A phenylalanine projects from a helix of the target, an integrase DNA-binding domain-containing protein from Alcanivorax. Around it lie aliphatic and acidic side chains, with a strand edge and an arginine-bearing loop completing the site. The binder is a 121-residue nanobody.

Target sequence: MALTSADVRNAEPLKKDYKLRDDKGLYLLVEANGNRTWKFSYRFDGRSKVITLGPCPEVTLAFARQLRDEARELIADGTDPLTRCEKREVFSPSVETFEAVARD

Starting nanobody: EVQLVESGGGLVQPGGSLTLSCAASGFTVSDDWMAWYRQAPGKKRELVAGIFLTGRTAYMDSVKGRFTISRDNAKNSVYLQMNSLRAEDTAVYYCARFANDPELGAFTIHWGQGTLVTVSS

Structure prediction before any mutation:
Amino acid sequence: MALTSADVRNAEPLKKDYKLRDDKGLYLLVEANGNRTWKFSYRFDGRSKVITLGPCPEVTLAFARQLRDEARELIADGTDPLTRCEKREVFSPSVETFEAVARD
Amino acid sequence: EVQLVESGGGLVQPGGSLTLSCAASGFTVSDDWMAWYRQAPGKKRELVAGIFLTGRTAYMDSVKGRFTISRDNAKNSVYLQMNSLRAEDTAVYYCARFANDPELGAFTIHWGQGTLVTVSS
């Protein structure tokens, strides 16, 4: 069942970390230490991945849903939202071309 | 180095308009999710408006129809056009960047220093 703004406001820390699930891979992680963080769980190229979208309450439920939807559009277009900045990956000189370094 | 520099704040009368600017350096504004937040005295910082990679925008309910977020890729800047200003819009406004951190597998929020908007008679 999708989250409401009230569900998010009322999510208090417990003794153990817990998740409040929205829809389409979005959830709020509520840590025992009081941190609350929006997460997006997805699959890409046969791998399960999770990306942190940002802290609650600084990122609202509505904004987190839009971040999730943007990430899902990238996935549908064949781009991993986590590694879309692969042009910033560290070049390995033993195996890579000059152009891979220049993309930093 | 990454920098976000807000400007355009000031004193304005109710019903007036201001344009806030966020000049970015060290990254390209169209590559990241960008937002404006505000913090009134004694209040928690709150999301005002966001602009996504696709150019789609989102707004908090109280500013819809009055505020417009935009970006100018040639100037590497993000703007907040604020119309029909009200006393409750008085706050320090912050530019925010949702930076992708591949090493952490996360987005982190980078904040500017803020620009003060005061709406008063």
């Amino acid at each position: 069942m999708a989250l409401t703004s009230a569900d998010v406001r009322n999510a208090e820390p417990l003794k153990k970390d817990y998740k409040l699930r929205d829809d389409k891979g979005l959830y709020l992680l509520v840590e025992a230490n009081g941190n609350r963080t929006w997460k997006f769980s997805y699959r890409f190229d046969g791998r399960s991945k999770v990306i942190t979208l940002g802290p609650c309450p600084e990122v609202t439920l509505a904004f987190a849903r839009q971040l999730r939807d943007e990430a899902r559009e990238l996935i549908a277009d064949g781009t991993d939202p986590l590694t879309r900045c692969e042009k910033r990956e560290v070049f390995s000189p033993s195996v890579e071309t000059f152009e891979a370094v220049a993309r930093d | 180095e990454v920098q976000l520099v807000e400007s355009g704040g000031g004193l304005v009368q109710p019903g007036g308009s201001l344009t806030l600017s966020c000049a970015a350096s060290g990254f390209t504004v169209s590559d990241d999710w960008m937002a404006w937040y505000r913090q009134a005295p004694g209040k928690k910082r709150e999301l005002v408006a966001g602009i996504f990679l696709t150019g789609r925008t989102a707004y908090m309910d109280s500013v819809k129809g009055r505020f417009t977020i935009s970006r100018d890729n040639a100037k590497n800047s993000v703007y907040l056009q604020m119309n029909s200003l009200r006393a409750e819009d008085t706050a320090v406004y912050y530019c925010a960047r949702f930076a992708n951190d591949p090493e952490l597998g996360a987005f982190t929020i980078h904040w500017g220093q803020g620009t003060l908007v005061t709406v008063s008679s």

All structures and binding changes described here are computed, not measured. Numbering runs sequentially along each chain, and residues belong to the binder unless assigned to the target. Each variant is made from, and compared with, the working design, meaning the best so far.

## Variant 1: positions 32 and 100

Tryptophan in place of Asp32 (CDR1) accompanies tyrosine in place of Asn100 (CDR3). Asp32 forms a salt bridge with target Arg84, while Asn100 hydrogen-bonds to the backbone of target Leu82 and touches target Cys85. After these swaps, the binder shows a large loss in predicted affinity, and both are dropped. The nanobody cannot be placed reliably on the target, so contacts offer no explanation, and neither swap can be blamed alone.

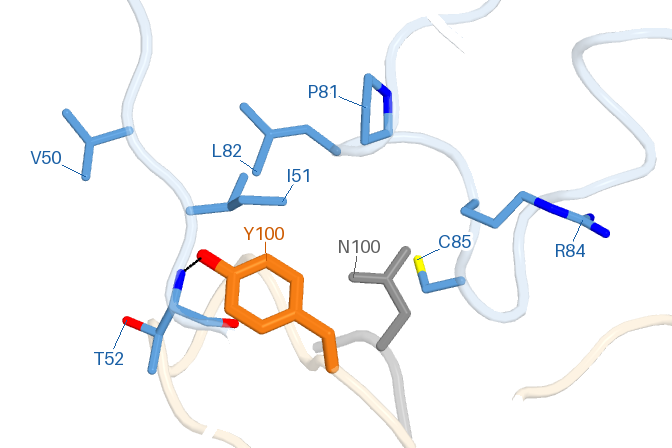
Tyrosine (orange) in place of Asn100 (gray), with target residues including Leu82, Arg84 and Cys85 in blue. Dashes in these pictures mark polar contacts in a single prediction; a bond that most other predictions lack is treated as absent in the text.

## Variant 2: position 100

Proline in place of Asn100 removes the amide that bonds to the backbone of target Leu82. Tighter binding is computed, and the swap is kept. Pro100 rests against target Leu82. Elsewhere, Trp33 reaches target Ala71, and Thr54 loses a backbone hydrogen bond to target Glu70. The compact ring probably suits its nonpolar neighbor and may stiffen CDR3.

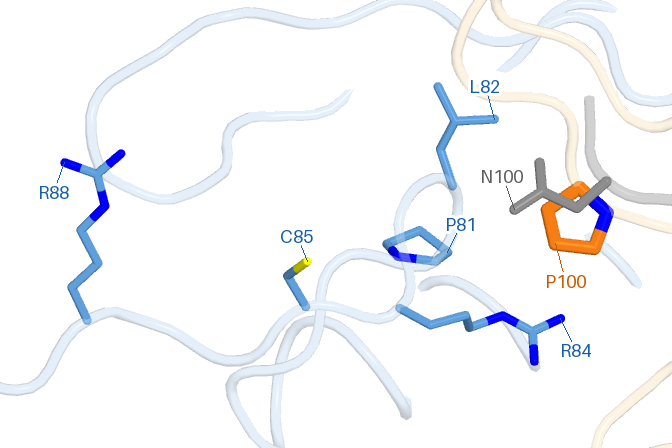
Proline in place of Asn100, near target Pro81, Leu82 and Arg84.

## Variant 3: position 107

Leucine in place of Phe107 alters a CDR3 residue that lies against target Ile51 and Leu53 and pairs backbones with target Thr52. This is expected to improve binding and is carried forward. Leu107 keeps those contacts and adds target Leu67, suggesting that a branched side chain fits between strand and helix better than a flat ring. Thr54 regains its backbone bond, and Trp33 leaves target Ala71.

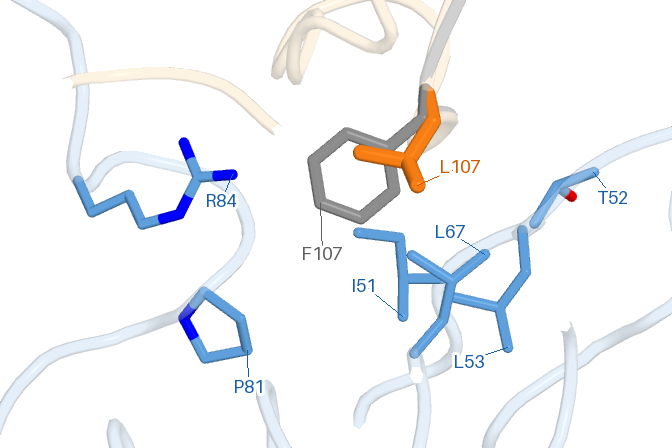
Leucine in place of Phe107, among target Ile51, Thr52, Leu53 and Leu67.

## Variant 4: position 100

Tyrosine in place of Pro100 enlarges a residue that touches target Leu82 and Arg84. The direction of predicted binding is steeply downward, so proline stays. Tyr100 meets target Ile51 and Leu82, but Pro102 separates from target Leu82 and Thr83, and binder Leu53 from target Leu74. The bulky ring probably pushes neighboring residues off the surface.

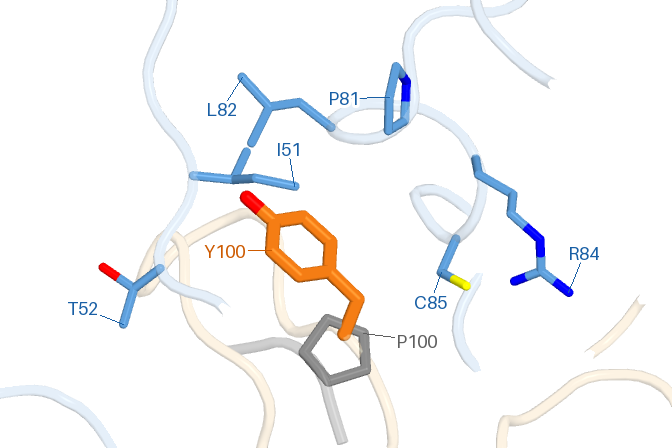
Tyrosine in place of Pro100, near target Ile51, Leu82 and Arg84.

## Variant 5: position 52

Histidine in place of Phe52 changes a CDR2 ring that spans target Phe63, Gln66, Leu67 and Glu70. In its presence, modelled binding appears diminished, and the swap is set aside. The pose shifts, and His52 keeps every partner except target Phe63. A polar ring may be a poor occupant of this partly hydrophobic space.

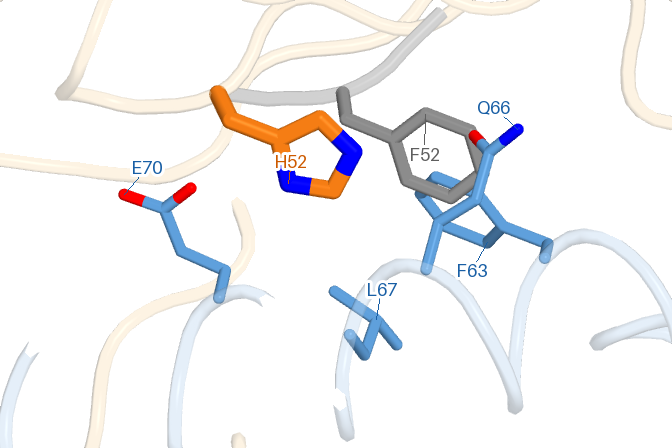
Histidine in place of Phe52, facing target Phe63, Gln66, Leu67 and Glu70.

## Variant 6: positions 33 and 98

Phenylalanine in place of Trp33 (CDR1) comes with glycine in place of Phe98 (CDR3). Trp33 touches target Leu67 and Glu70, and Phe98 touches target Val59 and Phe63. After both swaps, predicted affinity falls far below that of the working design, and neither is kept.

Phe33 retains only target Leu67, and Gly98 has no stable partner. The nanobody shifts, making new framework contacts at target Pro57 and Glu58, while Phe52 leaves target Phe63. Lost hydrophobic packing is a likely cause, although the two effects are not separated.

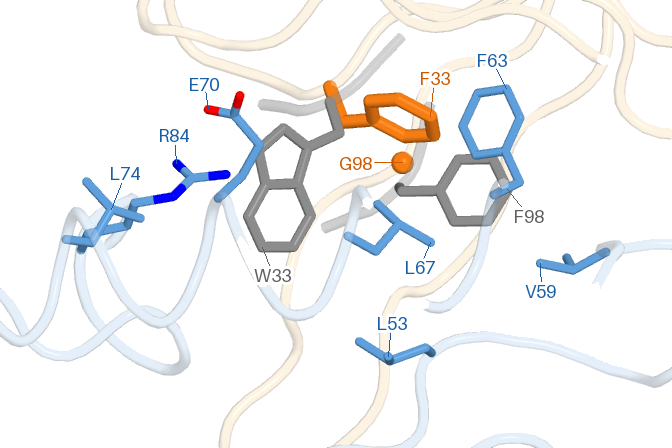
Phenylalanine in place of Trp33 and glycine in place of Phe98, near target Val59, Phe63, Leu67 and Glu70.

## Variant 7: position 58

Leucine in place of Ala58 lengthens a CDR2 side chain that only grazes target Phe63. The computed result is tighter binding, and Leu58 joins the working design. It lies against target Ala62 and Phe63, and Ala35 now reaches that ring too. Leucine probably covers nonpolar surface that alanine leaves exposed.

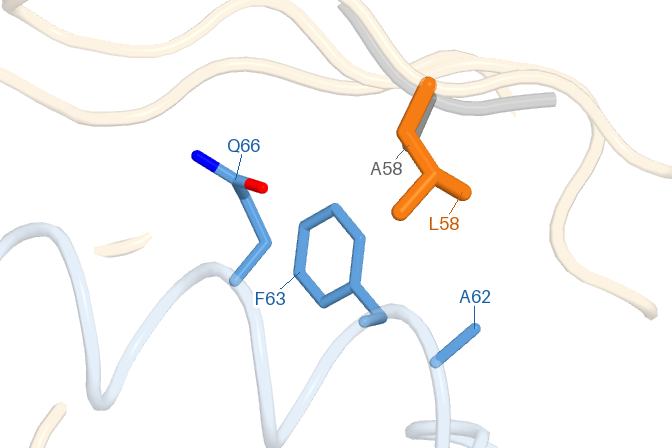
Leucine in place of Ala58, beside target Ala62, Phe63 and Gln66.

## Variant 8: position 105

Isoleucine in place of Gly105 adds a side chain where CDR3 pairs backbones with target Thr52. This is expected to leave binding about as it is, and glycine stays. The pairing persists without new packing, consistent with a main-chain role. Binder Leu53 loses target Arg84, and Pro100 loses target Cys85, at no evident cost.

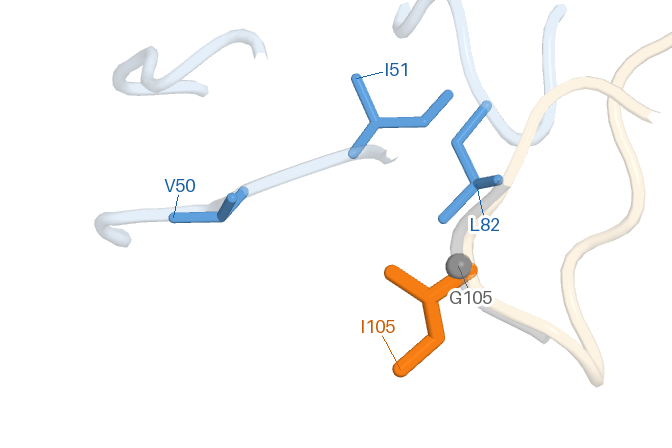
Isoleucine in place of Gly105, near target Val50, Ile51 and Leu82.

## Variant 9: position 26

Lysine in place of Gly26 adds charge at a CDR1 position with no lasting target contact. Predicted binding moves in neither direction, and the swap is not retained. Lys26 also finds no partner, probably being too distant to matter, although Ile109 picks up a contact with target Pro55.

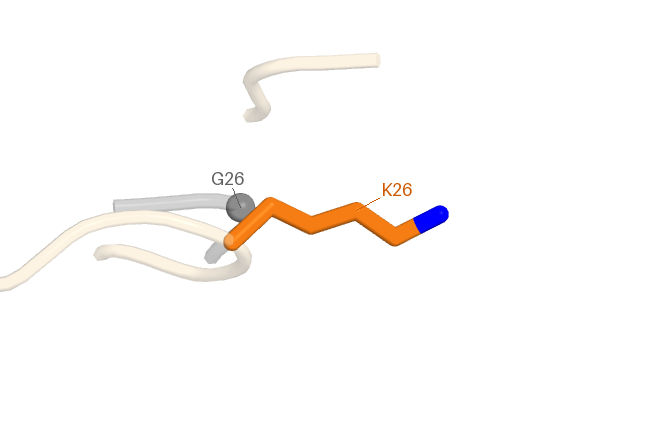
Lysine in place of Gly26, with no target residue near enough to draw.

## Variant 10: position 53

Aspartate in place of binder Leu53 puts an acid where CDR2 touches target Leu74 and Arg84. With it present, modelled binding appears diminished, so leucine remains. Asp53 loses both contacts and sits near target Glu70, where like charges probably repel. Ala35, Leu47 and Thr54 also each lose an interaction, with target Phe63, Thr60 and Glu70 respectively.

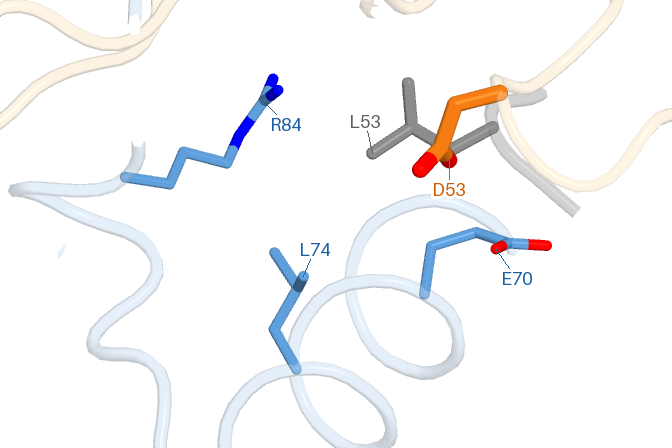
Aspartate in place of binder Leu53, near target Glu70, Leu74 and Arg84.

## Variant 11: position 102

Methionine in place of Pro102 puts a flexible chain where CDR3 meets target Leu82 and Thr83. After the swap, predicted affinity is on a par with the working design, which stands. Met102 keeps both partners, though Pro100 loses target Cys85. Either nonpolar shape seems able to cover this patch.

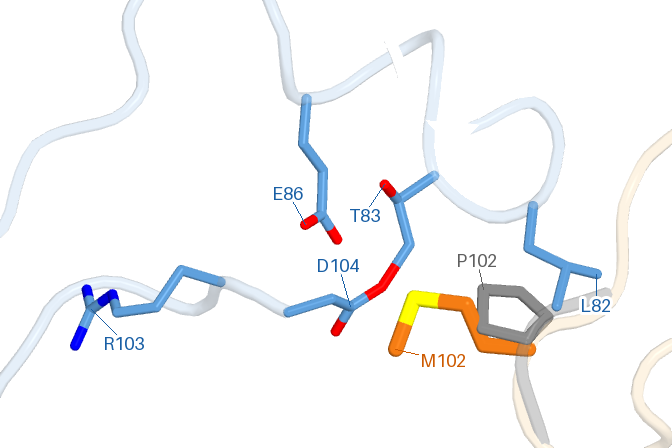
Methionine in place of Pro102, near target Leu82, Thr83 and Glu86.

## Variant 12: positions 31 and 105

Glutamate in place of Asp31 (CDR1) is paired with valine in place of Gly105. The old residues make backbone hydrogen bonds with target Arg84 and Thr52, respectively. Computed binding is essentially unaltered, and neither swap is adopted. Both bonds survive, presumably because they depend little on the binder's side chains. Binder Leu53 loses target Arg84, and Pro102 loses target Leu82.

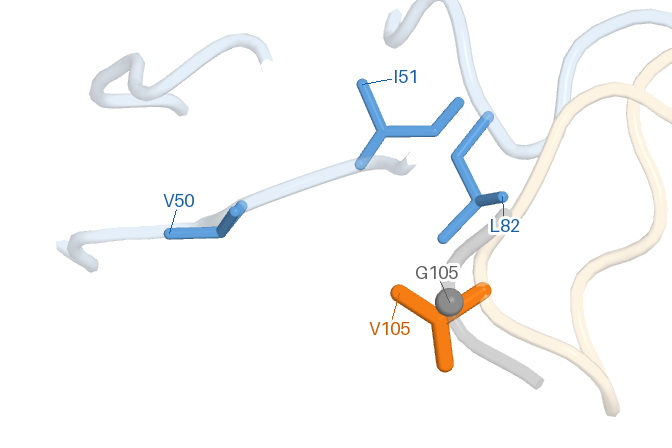
Valine in place of Gly105, near target Val50, Ile51 and Leu82.

## Variant 13: position 32

Lysine in place of Asp32 reverses the charge of a residue that, in the working design, only brushes target Cys85. The swap is expected to weaken binding and is dropped. Lys32 holds no steady contact, the pose moves, and Pro100 leaves target Cys85. Since Asp32 pairs with target Arg84 in the starting model, repulsion from that arginine is plausible, though the contacts do not show it.

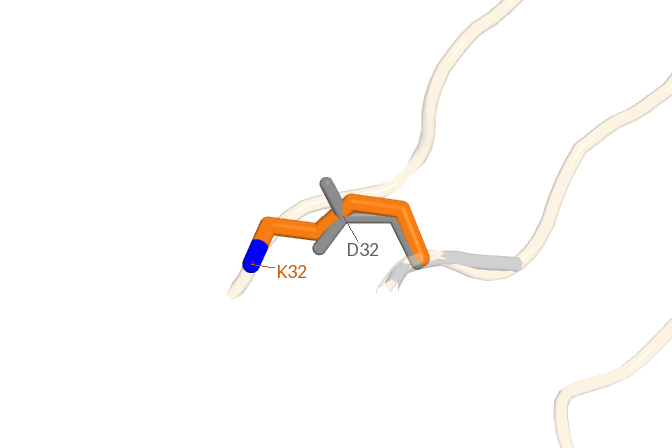
Lysine in place of Asp32, with the old binder laid onto the new pose and no target residue in drawing range.

## Variant 14: position 103

Tyrosine in place of Glu103 changes a CDR3 residue with no consistent target partner. Predicted binding trends neither upward nor downward, and glutamate stays. Tyr103 is equally unengaged, suggesting that this side chain lies outside the interface.

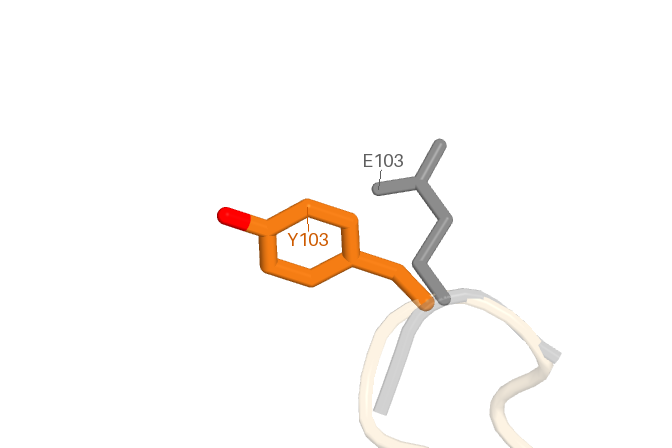
Tyrosine in place of Glu103, with the old binder superposed on the new pose and no target residue close enough to show.

## Variant 15: positions 53 and 104

Valine in place of binder Leu53 accompanies glycine in place of Leu104 (CDR3). The first leucine touches target Leu74 and Arg84, while the second has no stable contact. With both swaps present, modelled binding appears greatly diminished, and both are discarded.

Val53 merely skims target Glu70, Gly104 remains unengaged, and Ala35, Leu47 and Thr54 lose the same interactions as with Asp53. Valine may be too short to reach target Leu74, but glycine could also loosen CDR3.

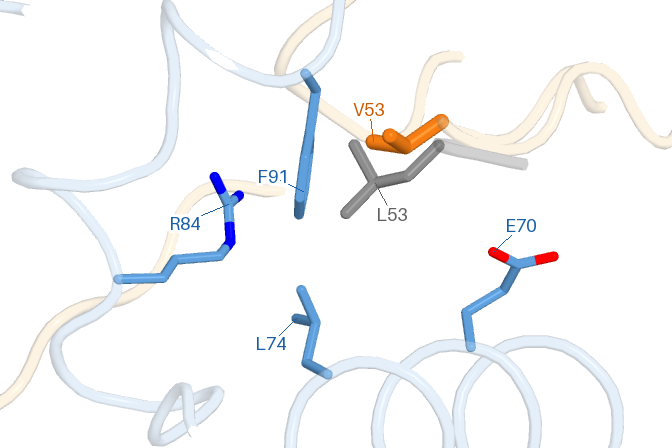
Valine in place of binder Leu53, near target Glu70, Leu74 and Arg84.

## Variant 16: positions 52 and 56

CDR2 receives glycine in place of Phe52 and lysine in place of Arg56. Phe52 covers target Phe63, Gln66, Leu67 and Glu70, and Arg56 forms salt bridges with target Glu70 and Glu73. Tighter binding is computed for the pair, and both are kept.

Gly52 only grazes the helix, and Lys56 trades the salt bridges for a backbone hydrogen bond with target Gln66. Trp33 gains a hydrogen bond to target Glu70, while Ala35, Leu53 and Thr54 each lose an interaction. These contacts do not readily explain the gain. Less bulk may let CDR2 settle more comfortably, but neither swap can be credited alone.

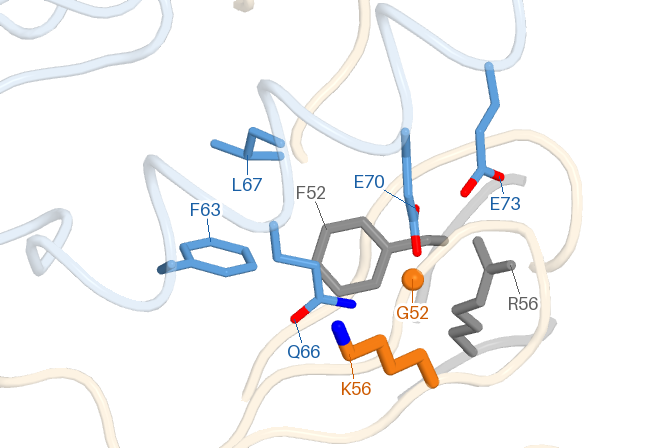
Glycine in place of Phe52 and lysine in place of Arg56, along target Phe63, Gln66, Glu70 and Glu73.

## Variant 17: position 98

Serine in place of Phe98 removes the ring lying against target Val59 and Phe63. Computation gives weaker binding, so phenylalanine is retained. Ser98 has no steady partner, probably being too small and polar to cover this hydrophobic patch.

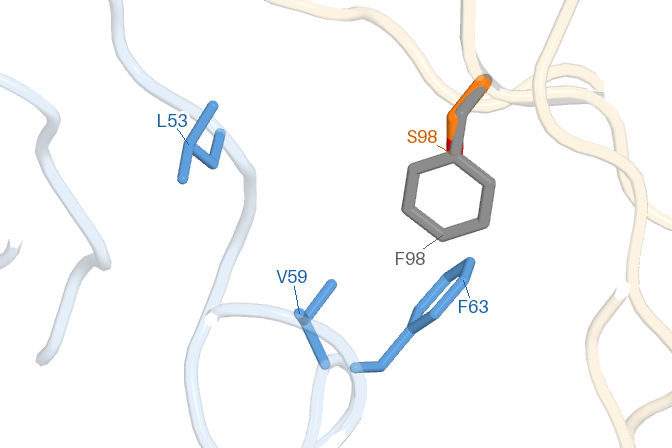
Serine in place of Phe98, near target Leu53, Val59 and Phe63.

## Variant 18: position 33

Aspartate in place of Trp33 removes an indole that touches target Leu67 and Glu70 and hydrogen-bonds to the latter. This is expected to leave binding much as it is, and tryptophan stays. Asp33 still touches target Leu67 but brings a like charge near target Glu70. New packing of binder Leu53 against target Glu70 and Arg84 may compensate.

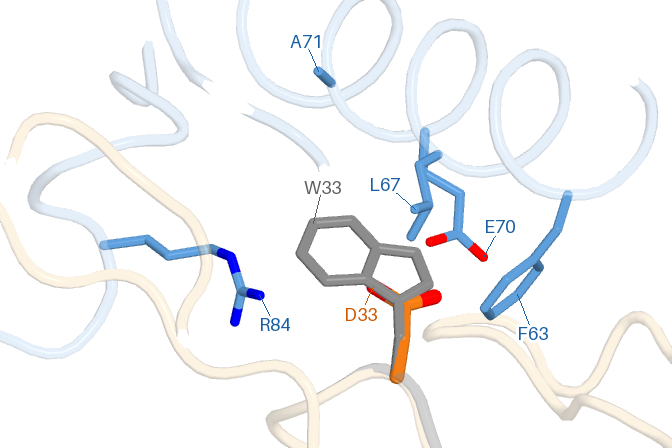
Aspartate in place of Trp33, near target Leu67, Glu70 and Arg84.

## The resulting design

The best design is variant 16, which carries Gly52, Lys56, Leu58, Pro100 and Leu107. It is predicted to bind far better than the start, with a confidently modelled interface.

Final nanobody: EVQLVESGGGLVQPGGSLTLSCAASGFTVSDDWMAWYRQAPGKKRELVAGIGLTGKTLYMDSVKGRFTISRDNAKNSVYLQMNSLRAEDTAVYYCARFAPDPELGALTIHWGQGTLVTVSS

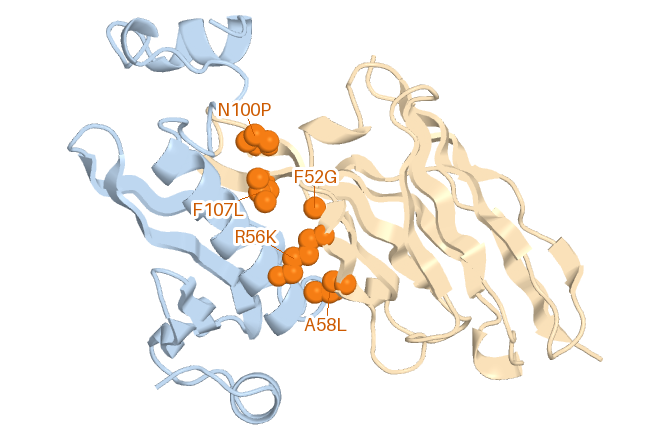
The final complex, with the target pale blue, the binder pale orange and side chains that differ from the start as orange spheres.

## What the predictions favor

The predictions favor hydrophobic cover around target Phe63, supplied by Phe98, Leu58 and framework Leu47. Leucine is also preferred at binder position 53, reaching target Leu74, and at 107, between the target's strand and helix. Compact proline at 100 suits the loop at target Leu82. Positions 105 and 107 pair backbones with target Thr52, and 105 accepts glycine, valine or isoleucine. Aspartate at 32 can pair with target Arg84, and glycine at 52 is favored together with lysine at 56.

Best avoided are tyrosine at 100, a small polar residue at 98, histidine at 52, a positive charge at 32 and an acid at 53. Charge effects depend on position, since an acid at 33 is tolerated beside the same target Glu70. Swaps at the unengaged positions 26 and 103 bring no predicted benefit.